The starting design was a 92-residue helical minibinder, set against a bacterial protein of the death-on-curing family.

Target sequence: MMPLQSYGGEDLYPTIIDKAARLAFGLINNHPFIDGNKRIGTHAMLVFLALNDVELSYGDDELIDVIMSVAAGETNEKALRAWISSH

Starting binder sequence: MSEEFKEAKEKLKGLNKDEIIEVIKEKAIEKGYSEEFISNLVNSLELIYEVAKDTKGSLSFYLFVLAYINVSKVGVDIYDYEEILEEVKELQ

Here is the predicted structure of the unmutated complex.
């Protein structure tokens, strides 16, 4: 028995998290802006999630640390997605 | 939002995704950015569209406006999260 398996809701939620991670990771690492790619990527991710009714709970240092790790090549997209999914 | 944001918004208003990317790309070429930068820029614009097109198209448009400002000028005004969220919701 799967107590959290309401049908389409769970499928949509993982898809939203996947998209959020992809957006942040791409903007941070593709450097499409002259300046502020980490900040723009982070804010775009958070706004995307909020528009899809997902609000994360984290300490300021936690978010900064994970974004800096992504920018340094130390956290891949899958790990970023796991971080987003865990809160 | 700044006057630069309002002017860029009007420049891109009513255009489809391919038209917006072309306008941004042409501006970047005009400003003398490298082929590598422009390729990364275009790839990022395509990514933004693919991620946001079905659920929150207004975010993609907001980011396109920022990208246009960025290649048109030195630097980009980066508003805090709450200001961005309010602007994107207003665009919806």
């Amino acid at each position: 028995m799967m107590p959290l398996q309401s049908y389409g809701g769970e499928d949509l939620y993982p898809t939203i998290i996947d998209k959020a991670a992809r957006l942040a990771f791409g903007l941070i690492n593709n450097h499409p802006f002259i300046d502020g790619n980490k900040r723009i990527g982070t804010h775009a991710m958070l706004v995307f999630l909020a528009l899809n009714d997902v609000e994360l709970s984290y300490g300021d240092d936690e978010l900064i640390d994970v974004i800096m790790s992504v920018a340094a090549g130390e956290t891949n997209e899958k790990a970023l997605r796991a971080w987003i999914s865990s809160h | 939002m700044s006057e630069e944001f309002k002017e860029a918004k009007e420049k891109l208003k009513g255009l489809n995704k391919d038209e917006i990317i072309e306008v941004i790309k042409e501006k970047a070429i005009e400003k003398g950015y490298s082929e590598e930068f422009i390729s990364n820029l275009v790839n990022s614009l395509e990514l933004i569209y693919e991620v946001a097109k079905d659920t929150k198209g207004s975010l993609s448009f907001y980011l396109f406006v920022l990208a246009y400002i960025n290649v048109s000028k030195v630097g980009v005004d980066i508003y805090d999260y709450e200001e961005i969220l309010e602007e994107v919701k207003e665009l919806q």

The binder's third helix lay along the target's helical stretch from Lys19 to Asn30 and reached the loop beyond it, which presented Pro32, Phe33 and Ile34. The binder's fourth helix met that loop and the next target helix, Arg39 to Asn52, which the fifth helix and the loop before it also covered. All structures and binding outcomes here came from computation rather than experiment. Each mutant was built on the baseline, the best design so far, and a substitution was carried forward only if it improved on that design.

## Y79R

The binder's Tyr79, in a loop, made a backbone hydrogen bond to the target's His43. In the Y79R mutant, predicted recognition of the target was intact. Arg79 found no steady partner, but the pose shifted and the binder's Glu82 formed a salt bridge with the target's Arg39. Gains and losses apparently balanced.

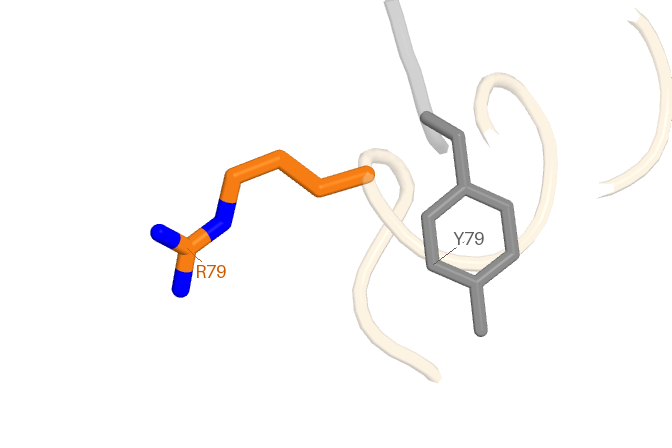
Y79R, with the old side chain gray and the new one orange; target residues, blue in these close-ups, were too distant to be drawn. Here and below, any dashes link polar atoms that lie close in one sampled model; some don't hold up in repeat predictions, and the text doesn't count them.

## Y81E

Tyr81, on the binder's fifth helix, rested against the target's Leu46 and Val47. The Y81E mutant's affinity was estimated to be lower than the baseline's. Glu81 reached only Leu46, and a short, charged side chain probably covered this nonpolar patch less well than the ring.

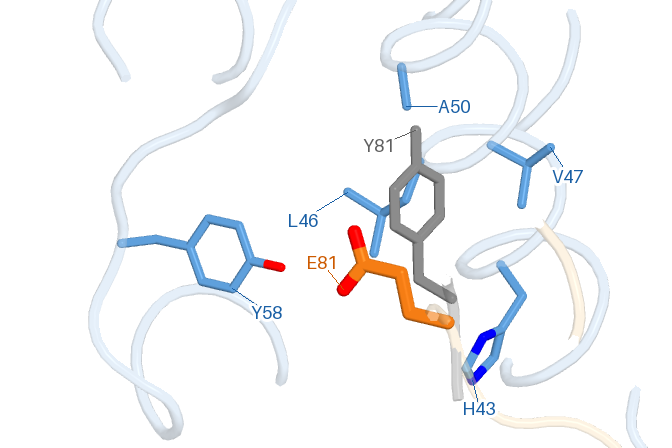
Y81E beside the target's His43, Leu46, Val47 and Ala50.

## K73S

Lys73, on the binder's fourth helix, only grazed the target's Ile34. With K73S, the binder likely ranked alongside the baseline in binding. Ser73 made no lasting contact, suggesting that the lysine had contributed little.

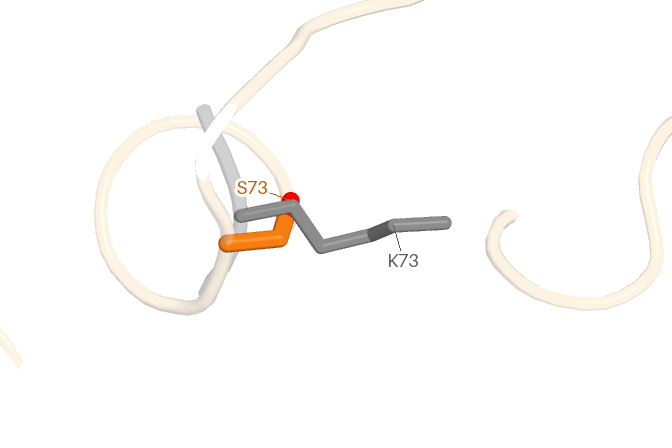
K73S, with no target residue near enough to be drawn.

## I78R

The binder's loop residue Ile78 nestled against the target's Gly36, Arg39 and Ile40. The computed affinity of the I78R mutant came out behind the baseline's. Arg78 held none of these contacts. The substitution removed a compact hydrophobic group, and its positive charge may also have been unwelcome near Arg39.

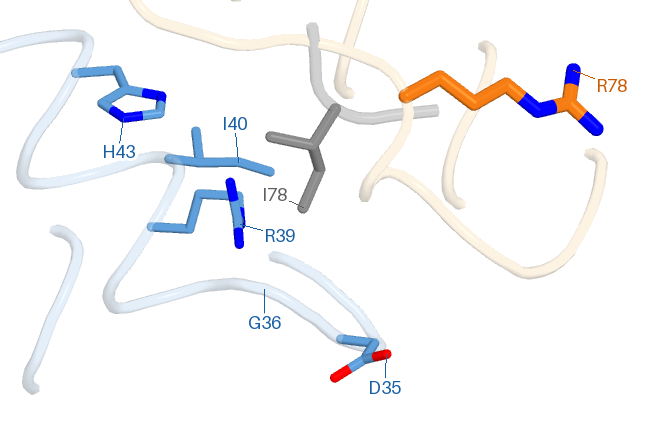
I78R with the target's Asp35, Gly36, Arg39, Ile40 and His43.

## A67L

Ala67, on the binder's fourth helix, touched the target's Phe33. In the A67L mutant, modelled recognition was better, and it became the baseline. Leu67 reached both Pro32 and Phe33 of the target, while the binder's Asn70 gained a hydrogen bond to the Pro32 backbone and its Val76 met Phe33. The larger side chain seemed to fill space that alanine had left open.

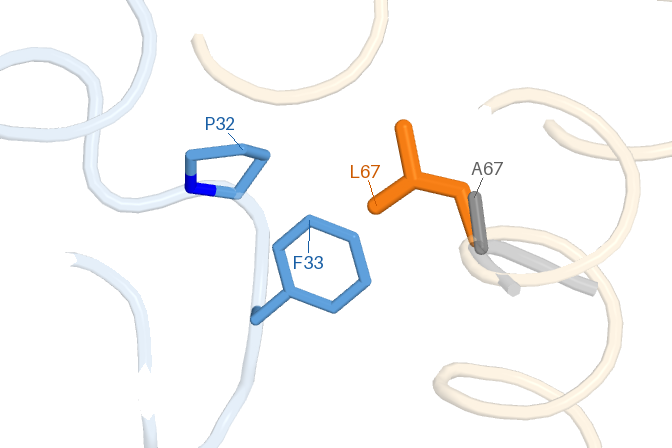
A67L against the target's Pro32 and Phe33.

## S44T

Ser44, on the baseline's third helix, hydrogen-bonded to the target's Asn30 and lay against Pro32. The S44T mutant's estimated affinity was higher than the baseline's, and the substitution was kept. Thr44 preserved both interactions, while several contacts elsewhere were rearranged or lost. Its added methyl group may have steadied the hydroxyl or tightened the fit, although the contacts alone did not explain the gain.

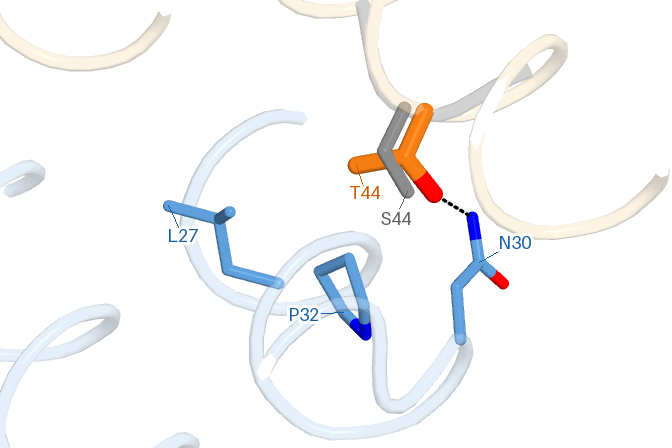
S44T near the target's Leu27, Asn30 and Pro32.

## L66Y

Leu66, on the binder's fourth helix, leaned on the target's Phe33. With L66Y, predicted binding ranked far below the baseline. Tyr66 touched both Phe33 and the target's Ile40, but the binder's Val76 lost Phe33. Despite its longer reach, the rigid ring probably crowded this site or placed its hydroxyl in nonpolar surroundings.

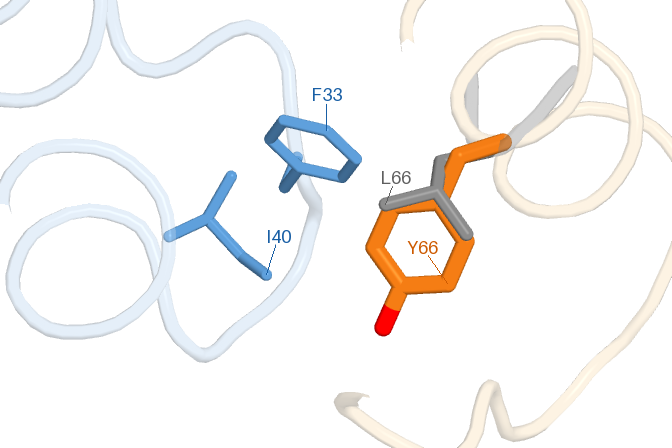
L66Y beside the target's Phe33 and Ile40.

## Y81F

Y81F removed the hydroxyl from the binder's Tyr81, which covered the target's Leu46 and Val47. Set against the baseline, the mutant's predicted affinity fell behind. Phe81 kept both contacts and added the target's Ala50, so lost packing could not account for the result. The hydroxyl may have mattered, though no hydrogen bond to the target had been seen for it.

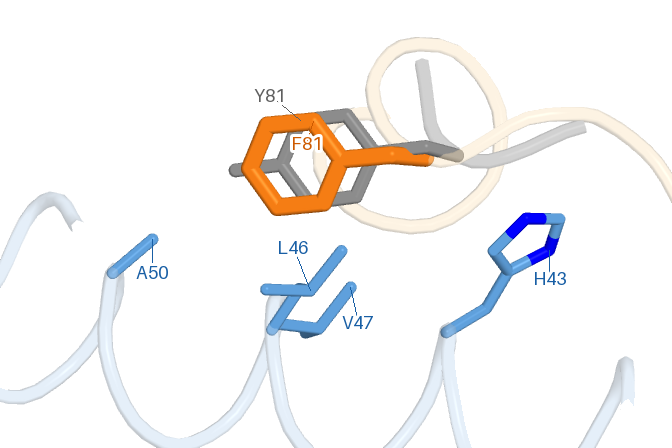
Y81F with the target's His43, Leu46, Val47 and Ala50.

## V74P

Val74, in the loop after the binder's fourth helix, just brushed the target's Ile34. In the V74P mutant, computed recognition was poorer. Pro74 pressed on Ile34, but the binder's Asn70 lost its hydrogen bond to the target's Pro32, Val76 left Phe33, and Ile78 left Arg39. Proline restricts the backbone and plausibly pulled these neighbors out of position.

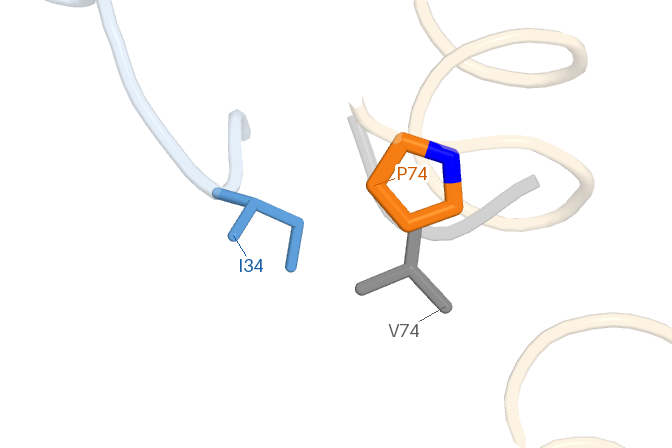
V74P next to the target's Ile34.

## L85M

Leu85, on the binder's fifth helix, contacted the target's Val47 and Leu51. The L85M mutant's affinity was estimated to be close to the baseline's. Met85 kept only Val47, which the binder's Leu59 now also touched. One flexible hydrophobic side chain seemed to stand in adequately for another.

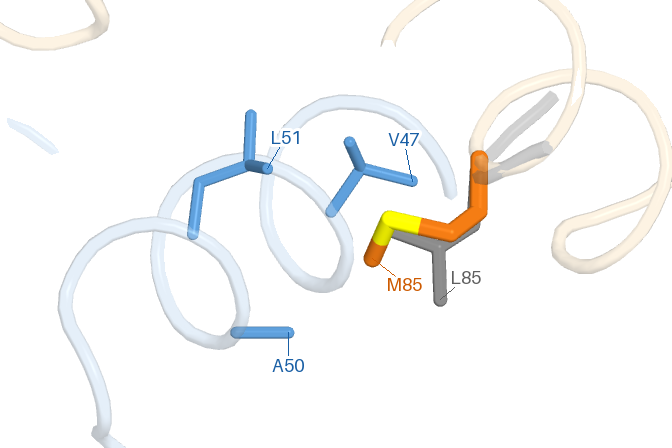
L85M near the target's Val47, Ala50 and Leu51.

## Y81N

Y81N put a small amide where the binder's Tyr81 met the target's Leu46 and Val47. The mutant was expected to rank below the baseline as a binder. Asn81 touched Leu46 and hydrogen-bonded to the target's His43, but it missed Val47, and the binder's Tyr79 lost its own bond to His43. Like glutamate and phenylalanine, asparagine perhaps fell short because only tyrosine combined a broad ring with a polar tip.

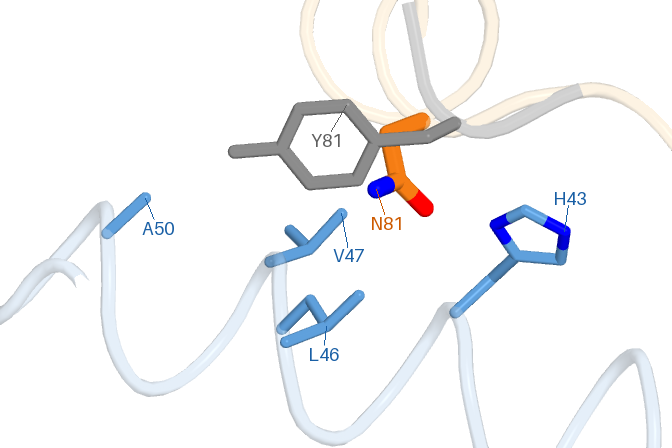
Y81N among the target's His43, Leu46, Val47 and Ala50.

## V74G

V74G removed the side chain of the binder's Val74, which lay at the fringe of the target's Ile34. The mutant's modelled affinity came out ahead, and it became the baseline. Gly74 remained just as marginal, and the contacts offered no explanation. Glycine allows backbone angles that valine disfavors and proline forbids, so it may have relieved strain in the loop.

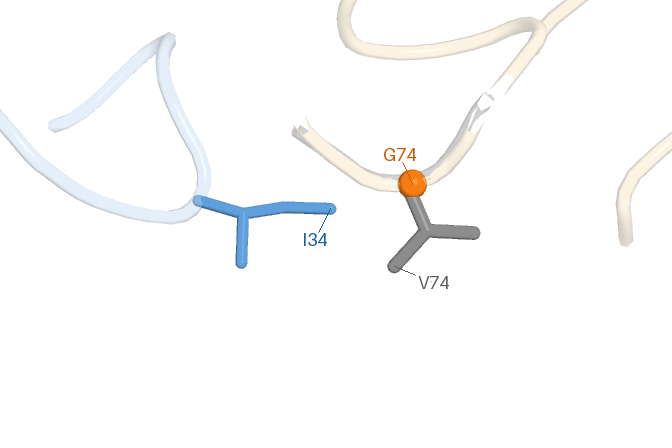
V74G next to the target's Ile34.

## L85Y

In this baseline, the binder's Leu85 touched only the target's Val47. In the L85Y mutant, predicted recognition was preserved. Tyr85 retained Val47 and extended to the target's Ala50. As with methionine, the position appeared to accept a different large side chain without rewarding it.

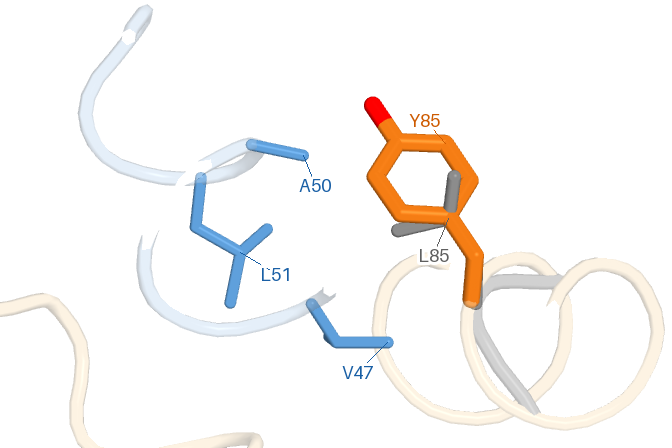
L85Y near the target's Val47, Ala50 and Leu51.

## L63D

Leu63, on the binder's fourth helix, sat against the target's Ala44. The L63D mutant's estimated affinity was far lower than the baseline's. Asp63 made no stable contact and the binder's Tyr79 lost its bond to the target's His43, although the binder's Lys56 gained a salt bridge to the target's Asp53. Stripping water from a carboxylate at a nonpolar site was probably costly.

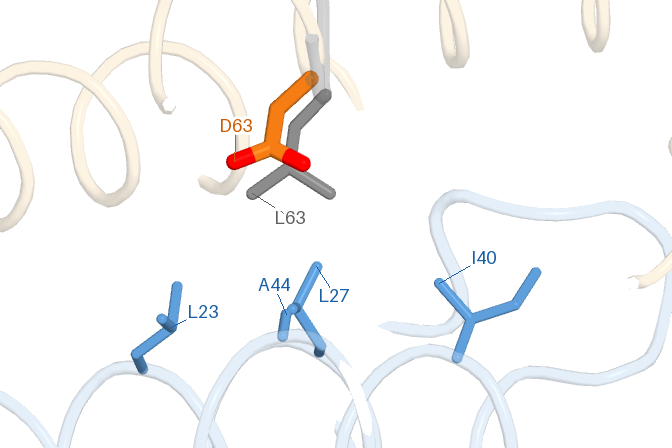
L63D with the target's Leu23, Leu27, Ile40 and Ala44.

## N70W

Asn70, on the binder's fourth helix, hydrogen-bonded to the target's backbone at Pro32 and Ile34 and lay against Phe33. With N70W, the binder likely ranked far below the baseline in binding. Trp70 spread over the target's Phe33, Ile34 and Asp35 but made neither hydrogen bond. Bulk apparently could not replace a small amide matched to the loop's backbone.

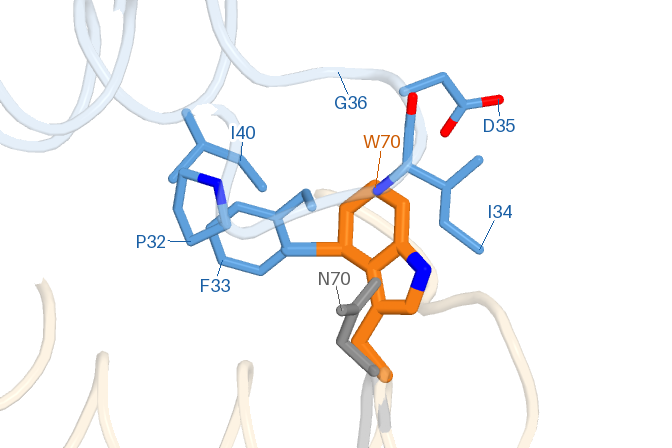
N70W along the target's loop from Pro32 to Gly36, with Ile40.

## I84S

Ile84, on the binder's fifth helix, packed against the target's His43 and Val47. The I84S mutant's computed affinity came out even with the baseline's. Ser84 scarcely reached either residue, but the binder's Leu59 picked up Val47 and its Leu85 the target's Ala50, which may have compensated.

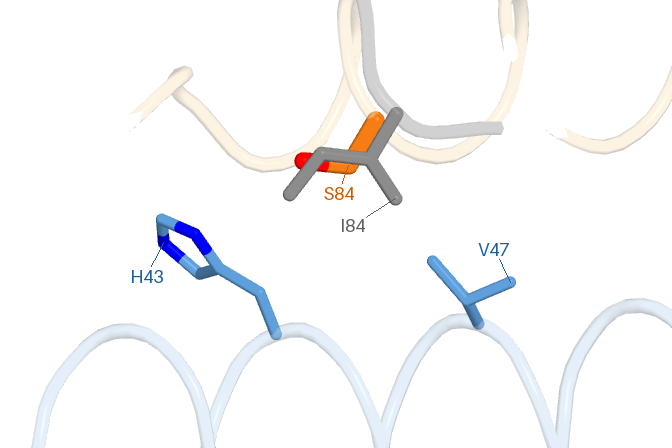
I84S beside the target's His43 and Val47.

## N40M

Asn40, on the binder's third helix, had only slight contact with the target's Asn30. In the N40M mutant, modelled recognition was about the same. Met40 lay along the target's Asn30, His31 and Pro32, while the binder's Tyr33 lost the target's Ile34. The new packing may simply have offset that loss.

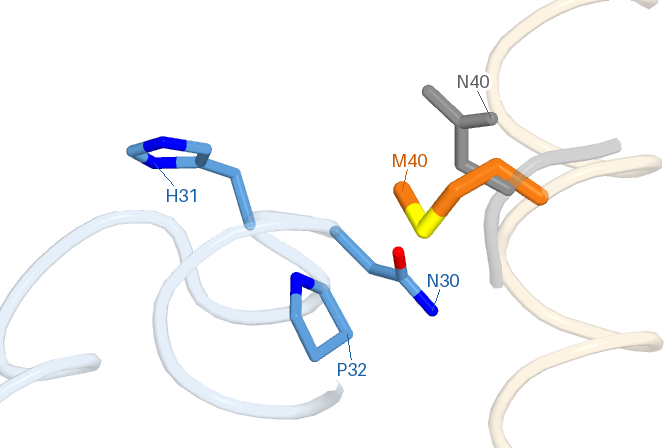
N40M against the target's Asn30, His31 and Pro32.

## The resulting design

The best design carried S44T, A67L and V74G. It was predicted to bind far better than the start, with a confidently modelled interface.

Final binder sequence: MSEEFKEAKEKLKGLNKDEIIEVIKEKAIEKGYSEEFISNLVNTLELIYEVAKDTKGSLSFYLFVLLYINVSKGGVDIYDYEEILEEVKELQ

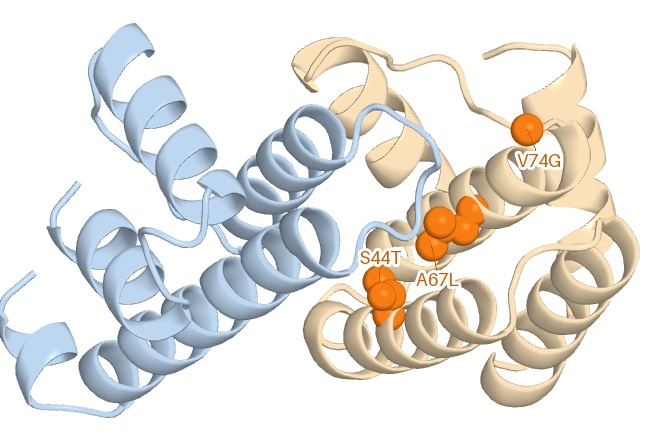
The final complex, with the target pale blue, the binder pale orange and the side chains that differ from the start as orange spheres.

The predictions favored a close fit around the target's Pro32, Phe33 and Ile34 loop. On the binder, this meant leucines at 66 and 67, Asn70 to bond with the loop's backbone, and Thr44 to pair with the target's Asn30 while touching Pro32. Glycine was preferred in the binder's adjoining loop at 74.

Along the target helix that followed, the predictions favored the aliphatic binder residues Ile78 against Gly36, Arg39 and Ile40, and Leu63 against Ala44. Over Leu46 and Val47, the binder's Tyr81 outdid every replacement tried. Binder positions 40, 73, 79, 84 and 85 tolerated the substitutions made there.

The changes to avoid, by these predictions, were charge at binder positions 63, 78 and 81, bulky aromatics at 66 and 70, and proline at 74. Extra contacts alone did not reliably improve predicted binding, least of all when they displaced existing hydrogen bonds or packing at the target's loop.